# Nanobody variants against Gb from Venturia

The starting design is a 114-residue nanobody bound, in the model, to a mostly helical site on the Venturia protein Gb. All structures and binding effects here are computed predictions, and none is an experimental finding.

Target sequence: MSIQEKYDDAYKNAKNLKGGDQQDQLDFYGWAKVASGADFAEAKRPGGFDFQGKYKYGAWEKVVMAGLSKERAQEEYVKRFEELKNKHGLKA

Starting nanobody: QVQLVESGGGLVQAGGSLRLSCAASGSISSKSTRGWYRQAPGKQRELVAAIASNGKIDYADSVKGRFTLSRDNAKNTVYLQMNSLKPEDTAVYYCNVTYYNTYWGQGTQVTVSS

Predicted complex (target, then binder):
């Protein structure tokens, strides 16, 4: 399978993981923004009390500042998905 | 899954004090923000106070100097000490915890009589 095909499968099934913590979810969010080709220059800055938005923005920014290409972000997403799948399993 | 239980609400005379508690159970990220919000009838839910993981606390202007937010990490509980209460503080008070997800408690009624 191509990396794009592996990524699409992981993205579709990430909601079905039986485990993982909120850091994993933020990491997935950041990788997915880059993997989908979203433009960080157009990202909305969260408002002063939008704490959830601040965490999401920061997760996206982290991937962008690390310089990950679309393909590299897809690879990181798939790697973490497979690790969590092996550790916790998927729902039916 | 995170469960939040508020307590400490009730009826109090203007000028009085109440202490709200919010105990959390389940897995909470050490990076989470813990907050108190309130909603009066017919109004939008508004921030009252929030504490970030680094200890920084934000207060709504309307409560500064009267309300104090604190955290007890051993009990996984946040507290809202409400002093010099006014009738306009009357609302349902909700605690939350936020990181990737936001989880809310069911709320506790605070009623301040004149």
């Amino acid at each position: 399978m191509s990396i794009q095909e592996k990524y699409d499968d992981a993205y579709k099934n990430a909601k079905n993981l039986k485990g993982g913590d909120q850091q994993d979810q933020l990491d997935f969010y950041g990788w997915a923004k880059v993997a989908s080709g979203a433009d960080f220059a157009e990202a909305k800055r969260p408002g002063g009390f939008d704490f959830q938005g601040k965490y999401k923005y920061g997760a996206w920014e982290k991937v962008v500042m690390a310089g990950l290409s679309k393909e590299r972000a897809q690879e990181e997403y798939v790697k973490r998905f497979e690790e969590l799948k092996n550790k916790h399993g998927l729902k039916a | 899954q995170v469960q939040l239980v508020e307590s400490g609400g009730g009826l109090v005379q203007a000028g009085g004090s109440l202490r709200l508690s919010c105990a959390a159970s389940g897995s909470i990220s050490s990076k989470s923000t813990r907050g108190w919000y309130r909603q009066a009838p017919g109004k939008q839910r508004e921030l009252v106070a929030a504490i970030a993981s680094n200890g920084k606390i934000d207060y709504a202007d309307s409560v500064k100097g009267r309300f104090t937010l604190s955290r007890d990490n051993a009990k996984n509980t946040v507290y809202l000490q409400m002093n010099s209460l006014k009738p306009e503080d009357t609302a349902v008070y909700y605690c939350n915890v936020t990181y990737y997800n936001t989880y809310w408690g069911q709320g506790t009624q605070v009623t301040v009589s004149s």

Numbering runs sequentially along each chain, without an antibody scheme. The binder's CDR3 lies against the target's helices: T98 touches target F51 and Q52, Y99 meets target Q22, Q23, L26 and Y55, and Y100 rests on target Q22, Q25, L26 and K56. The backbone of Y100 hydrogen-bonds to target Q22 and Q52, and N101 bonds to target Q22 and Q25.

In CDR1, binder K31 bonds to target Q23 and Y55, while T33 bonds to target Y55 and touches target F51. Binder A50 in CDR2 also meets target F51, and framework L47 and CDR2 D58 lie against F49 in a target loop.

Every swap is in the binder. Each variant is built on and compared with the reference, the best design so far.

Variant 1. Following D58M/Y99R/N101Q, predicted binding is reduced. No reliable pose emerges, so the new contacts are unknown. Arginine replaces a ring that lies across target Q22, Q23, L26 and Y55, and losing that flat surface may be costly. The side chains facing target F49 and Q25 change too, so the cause stays open.

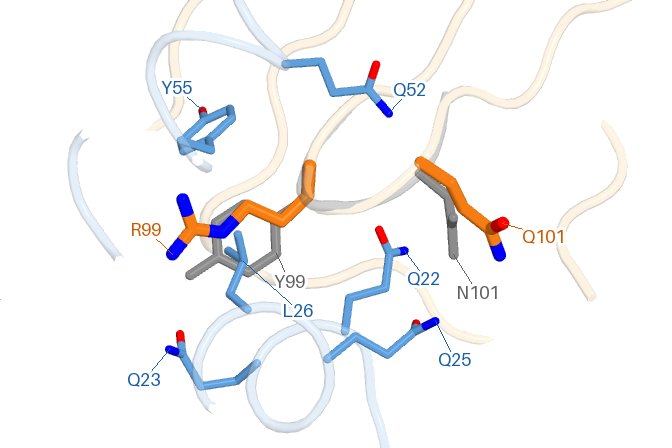
Y99R and N101Q are overlaid on the earlier pose near target Q22, Q23, Q25, L26, Q52 and Y55, with old side chains gray, new ones orange and target residues blue. Only one of the repeated predictions is pictured each time, with dashes for its possible hydrogen bonds; a bond that most other predictions lack is treated as absent in the text.

Variant 2. Checked in silico, S27Y/T33S looks like a large downgrade, and the model cannot place the binder with confidence. S27 in CDR1 has no steady contact in the reference. Serine at 33 keeps a hydroxyl but lacks threonine's methyl, which may matter against target F51, though the new tyrosine could also be responsible.

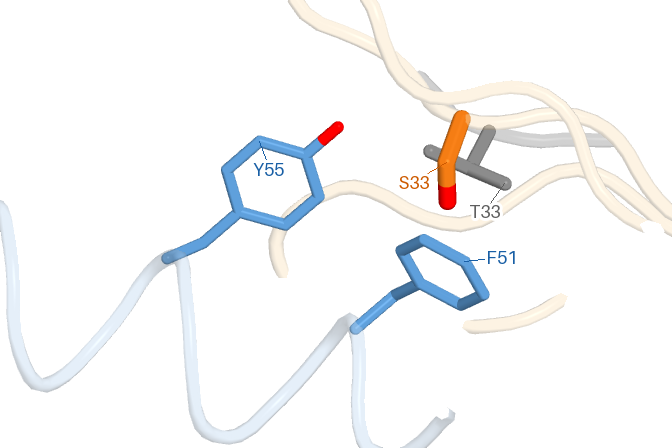
T33S is shown with target F51 and Y55.

Variant 3. With K31E, the predicted affinity for the target rises. Position 31 loses its hydrogen bond to target Q23 and keeps its backbone bond to target Y55, while binder T33 gains a backbone bond to the same tyrosine. CDR1 may therefore sit better, although glutamate adds no contact of its own. This variant becomes the reference.

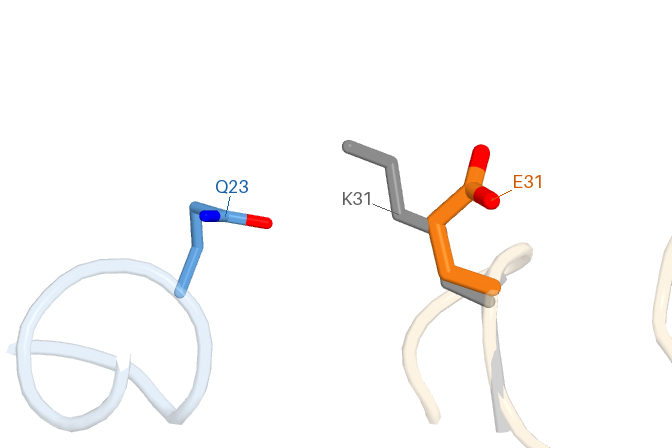
K31E is shown with target Q23.

Variant 4. Y100W/N101L appears beneficial to predicted binding. Tryptophan keeps the backbone bonds to target Q22 and Q52 and the packing on target Q25, L26, Y29 and K56, and it also reaches the surface of target Q22. Leucine gives up the bond to target Q25 but packs on target Q22 and retains the backbone bond to it. Glutamine and lysine have hydrocarbon stems, so covering them with larger nonpolar groups plausibly helps. Both swaps carry forward, their separate contributions unknown.

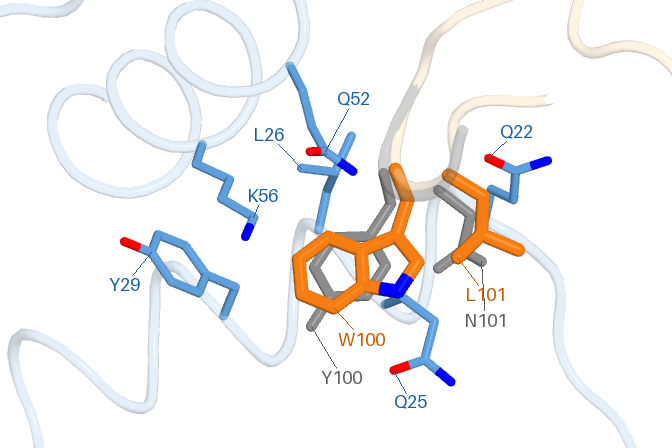
Y100W and N101L are shown with target Q22, Q25, L26, Y29, Q52 and K56.

Variant 5. Following S32A/T102I/Y103N, modelled binding is enhanced. Threonine at 102 only grazes target Q52, whereas isoleucine packs against it, and binder L47 now reaches target F51. Positions 32 and 103 remain marginal to target Y55 and Q22, respectively. Added nonpolar contact is a reasonable explanation, but no swap is isolated. All three enter the reference.

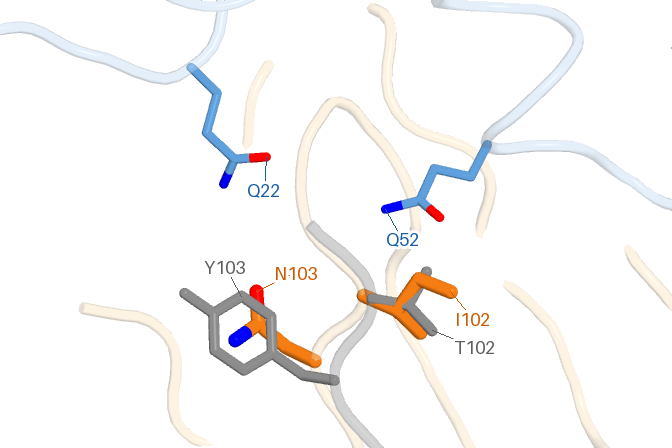
T102I and Y103N are shown with target Q22 and Q52.

Variant 6. E31K/A52L looks like a downgrade in silico. Lysine restores the hydrogen bond to target Q23, and leucine at CDR2 position 52 brushes target F51, where alanine has no steady contact. These small gains do not explain the decline.

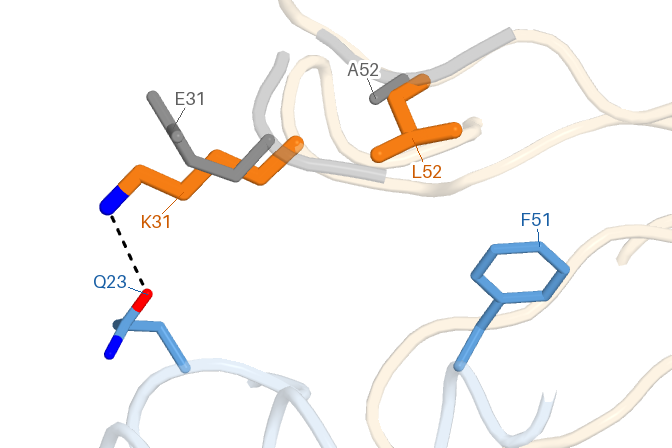
E31K and A52L are shown with target Q23 and F51.

Variant 7. With T33D/L101Q/N103Q, predicted affinity falls sharply and no dependable pose remains. Aspartate puts a charge where threonine meets the rings of target F51 and Y55, and burying it would probably be expensive. Glutamine at 101 also replaces the leucine covering target Q22, so the loss may be shared.

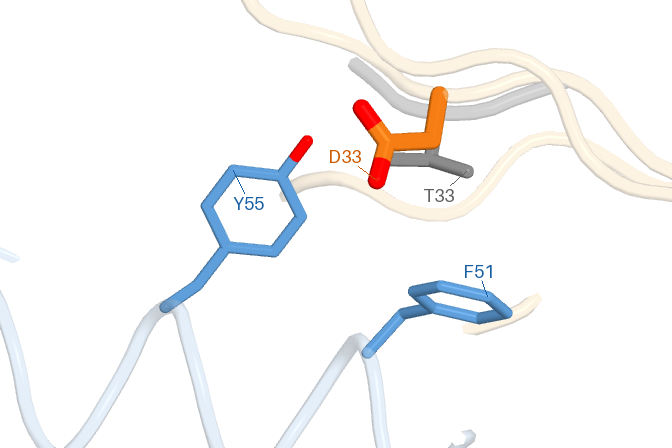
T33D is overlaid on the earlier pose beside target F51 and Y55.

Variant 8. E31K/I57T/T98V appears strongly detrimental to modelled binding, and the pose becomes uncertain. Valine matches threonine's shape but has no hydroxyl, at a position touching target F51, Q52 and Y55. That hydroxyl may matter, though it has no identified bond to the target. I57 makes no steady target contact but might support CDR2, and none of the swaps can be singled out.

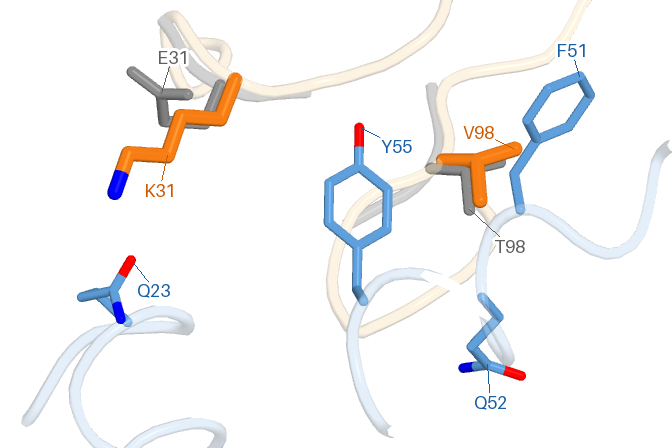
T98V and E31K are shown with target Q23, F51, Q52 and Y55.

Variant 9. Following A32R/T98W/Y99Q, predicted binding is greatly reduced, with no convincing placement of the binder. Tryptophan may be too large for the space T98 occupies among target F51, Q52 and Y55. The variant also removes the ring at 99 and puts a long, charged residue at 32, near target Y55.

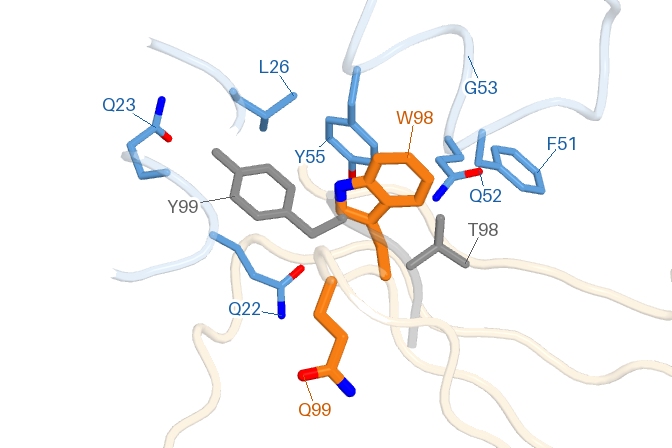
T98W and Y99Q are overlaid on the earlier pose among target Q22, Q23, L26, F51, Q52, G53 and Y55.

Variant 10. Checked computationally, E31N/Y99L looks like a downgrade. Leucine still packs on target Q22, L26 and Y55 but loses both tyrosine's packing and its hydrogen bond at target Q23. Asparagine at 31 forms its own bond to target Q23, evidently without making up the difference. The smaller surface at 99 is a plausible cause.

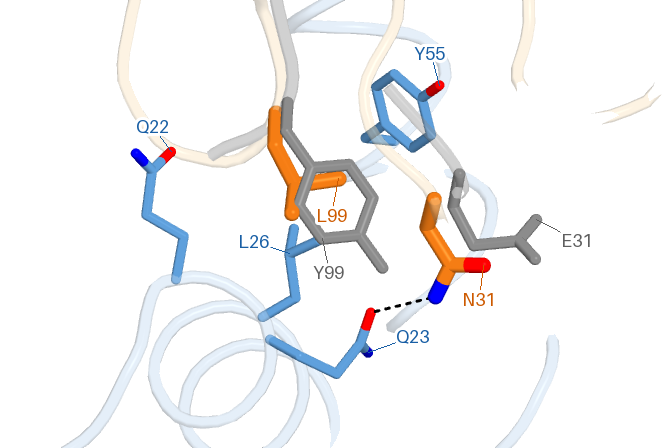
Y99L and E31N are shown with target Q22, Q23, L26 and Y55.

Variant 11. With E31K alone, predicted affinity stays about where it was. Both residues make the backbone bond to target Y55, and here lysine does not bond to target Q23. The earlier advantage of glutamate thus seems to depend on the surrounding design. The result also shifts suspicion to A52L in variant 6 and to I57T or T98V in variant 8. The reference keeps E31.

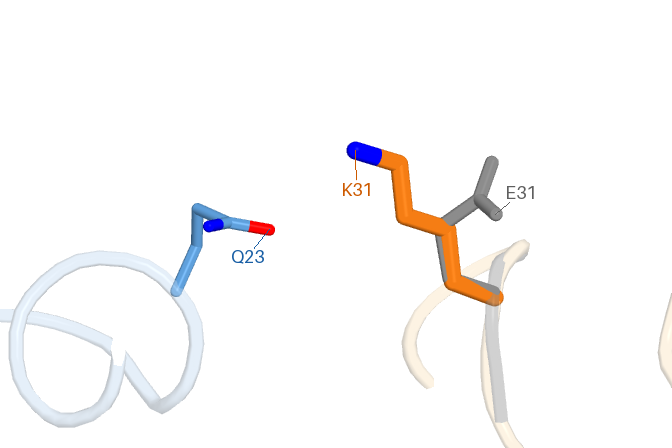
E31K is shown with target Q23.

Variant 12. T33A/A50G/T98S appears highly detrimental to predicted binding, leaving no trustworthy pose. All three swaps shrink side chains that touch target F51, and alanine at 33 also lacks a hydroxyl to offer target Y55. Together they probably leave the target's phenylalanine poorly enclosed.

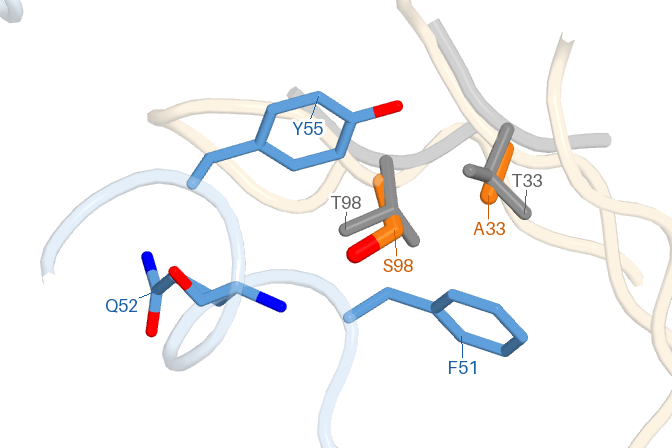
T98S and T33A are shown with target F51, Q52 and Y55.

Variant 13. Following A50S/D58E/L101I, computed binding is much reduced and the model settles on no clear pose. Serine adds polarity beside target F51, glutamate lengthens the acid next to target F49, and isoleucine moves a branch closer to the backbone that bonds to target Q22. Any of these modest changes could disturb a close fit.

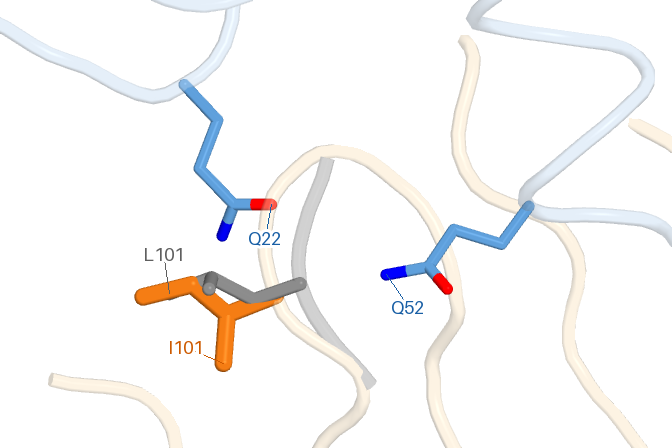
L101I is overlaid on the earlier pose near target Q22 and Q52.

Variant 14. W100L looks like a major downgrade in silico. The backbone bonds to target Q22 and Q52 survive, as does packing on target Q25, L26 and K56, but packing on target Q22 and Y29 disappears. This single swap suggests that nonpolar character is not enough, and that the site needs the reach of a broad ring.

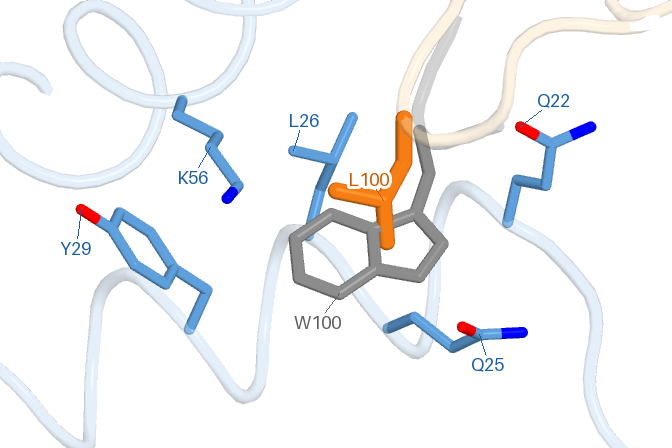
W100L is shown with target Q22, Q25, L26, Y29 and K56.

Variant 15. With Y99F/I102V, predicted affinity is essentially unchanged. Phenylalanine loses the hydrogen bond to target Q23 but keeps all of tyrosine's packing, and valine still rests on target Q52. The ring at 99 therefore seems more important than its hydroxyl. Neither swap is carried forward.

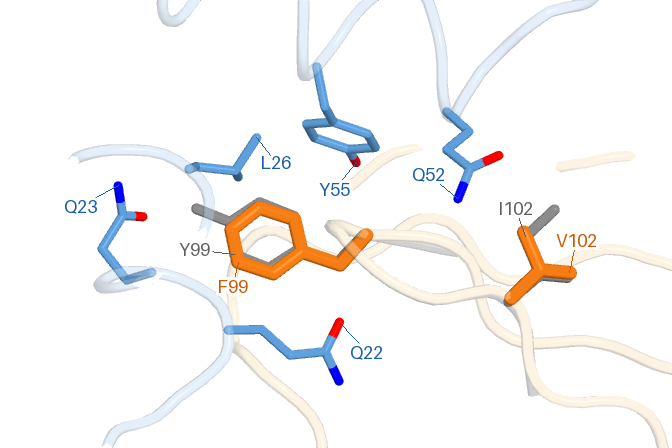
Y99F and I102V are shown with target Q22, Q23, L26, Q52 and Y55.

Variant 16. W100L/L101T appears very detrimental to modelled binding. Threonine trades leucine's packing on target Q22 for another hydrogen bond, which brings no rescue. Leucine at 100 does touch target Q22 this time but again misses target Y29, making that lost aromatic contact the common feature of both W100L variants.

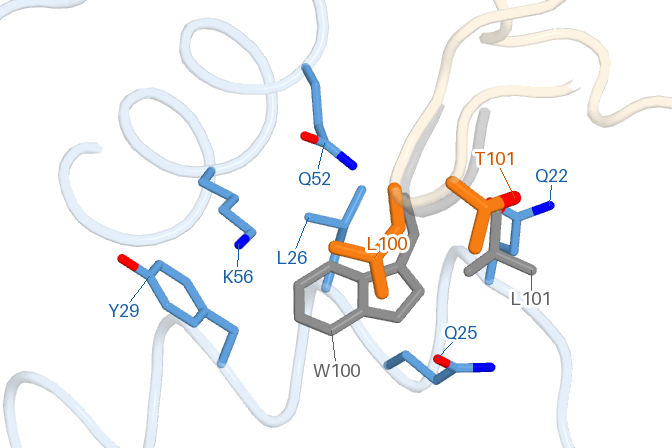
W100L and L101T are shown with target Q22, Q25, L26, Y29, Q52 and K56.

Variant 17. Following I102L, predicted binding is sharply reduced, and no reliable pose is found. Leucine has the same size as the isoleucine that packs on target Q52, so shape is the likely issue. Threonine, isoleucine and valine all support a pose here and all branch at the beta carbon, which may help hold CDR3 in its binding conformation.

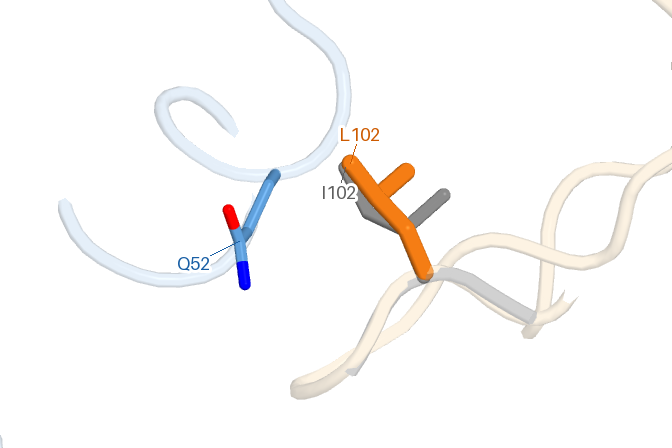
I102L is shown with target Q52.

The best design overall is variant 5, which carries K31E/S32A/Y100W/N101L/T102I/Y103N. Its predicted binding is far better than that of the start, and its interface is modelled with confidence.

Final nanobody: QVQLVESGGGLVQAGGSLRLSCAASGSISSEATRGWYRQAPGKQRELVAAIASNGKIDYADSVKGRFTLSRDNAKNTVYLQMNSLKPEDTAVYYCNVTYWLINWGQGTQVTVSS

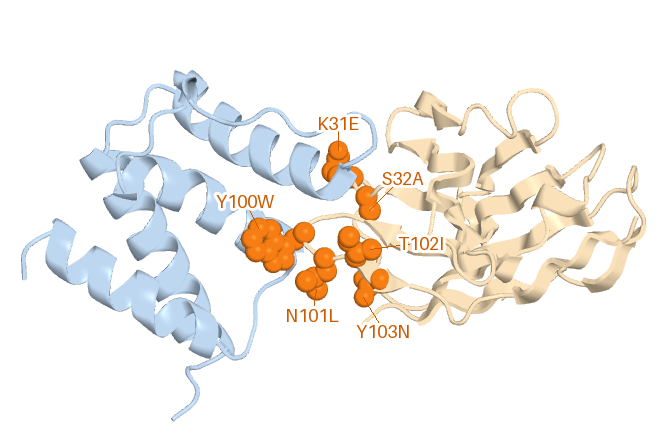
The final complex is shown with the target pale blue, the binder pale orange and the side chains that differ from the start as orange spheres.

Against this target, the predictions favor a CDR3 that covers the helical surface with rings and nonpolar side chains while its backbone bonds to target Q22 and Q52. Binder position 100 wants a large aromatic that reaches target Y29, with tryptophan in the best design. Position 99 suits tyrosine or phenylalanine over target Q23, L26 and Y55. Leucine at 101 accompanies the tryptophan well, and 102 favors a beta-branched residue, isoleucine or valine, against target Q52.

Around target F49, F51 and Y55, the predictions favor keeping binder T33, L47, A50, D58 and T98. That advice is less certain, because L47 is never varied and the others change only in combinations. Position 31 accepts either charge in the final design, where it bonds through its backbone. Avoid leucine at 100 or 102, and be wary of removing the ring at 99, altering the small residues around target F51, or trading packing for an extra hydrogen bond.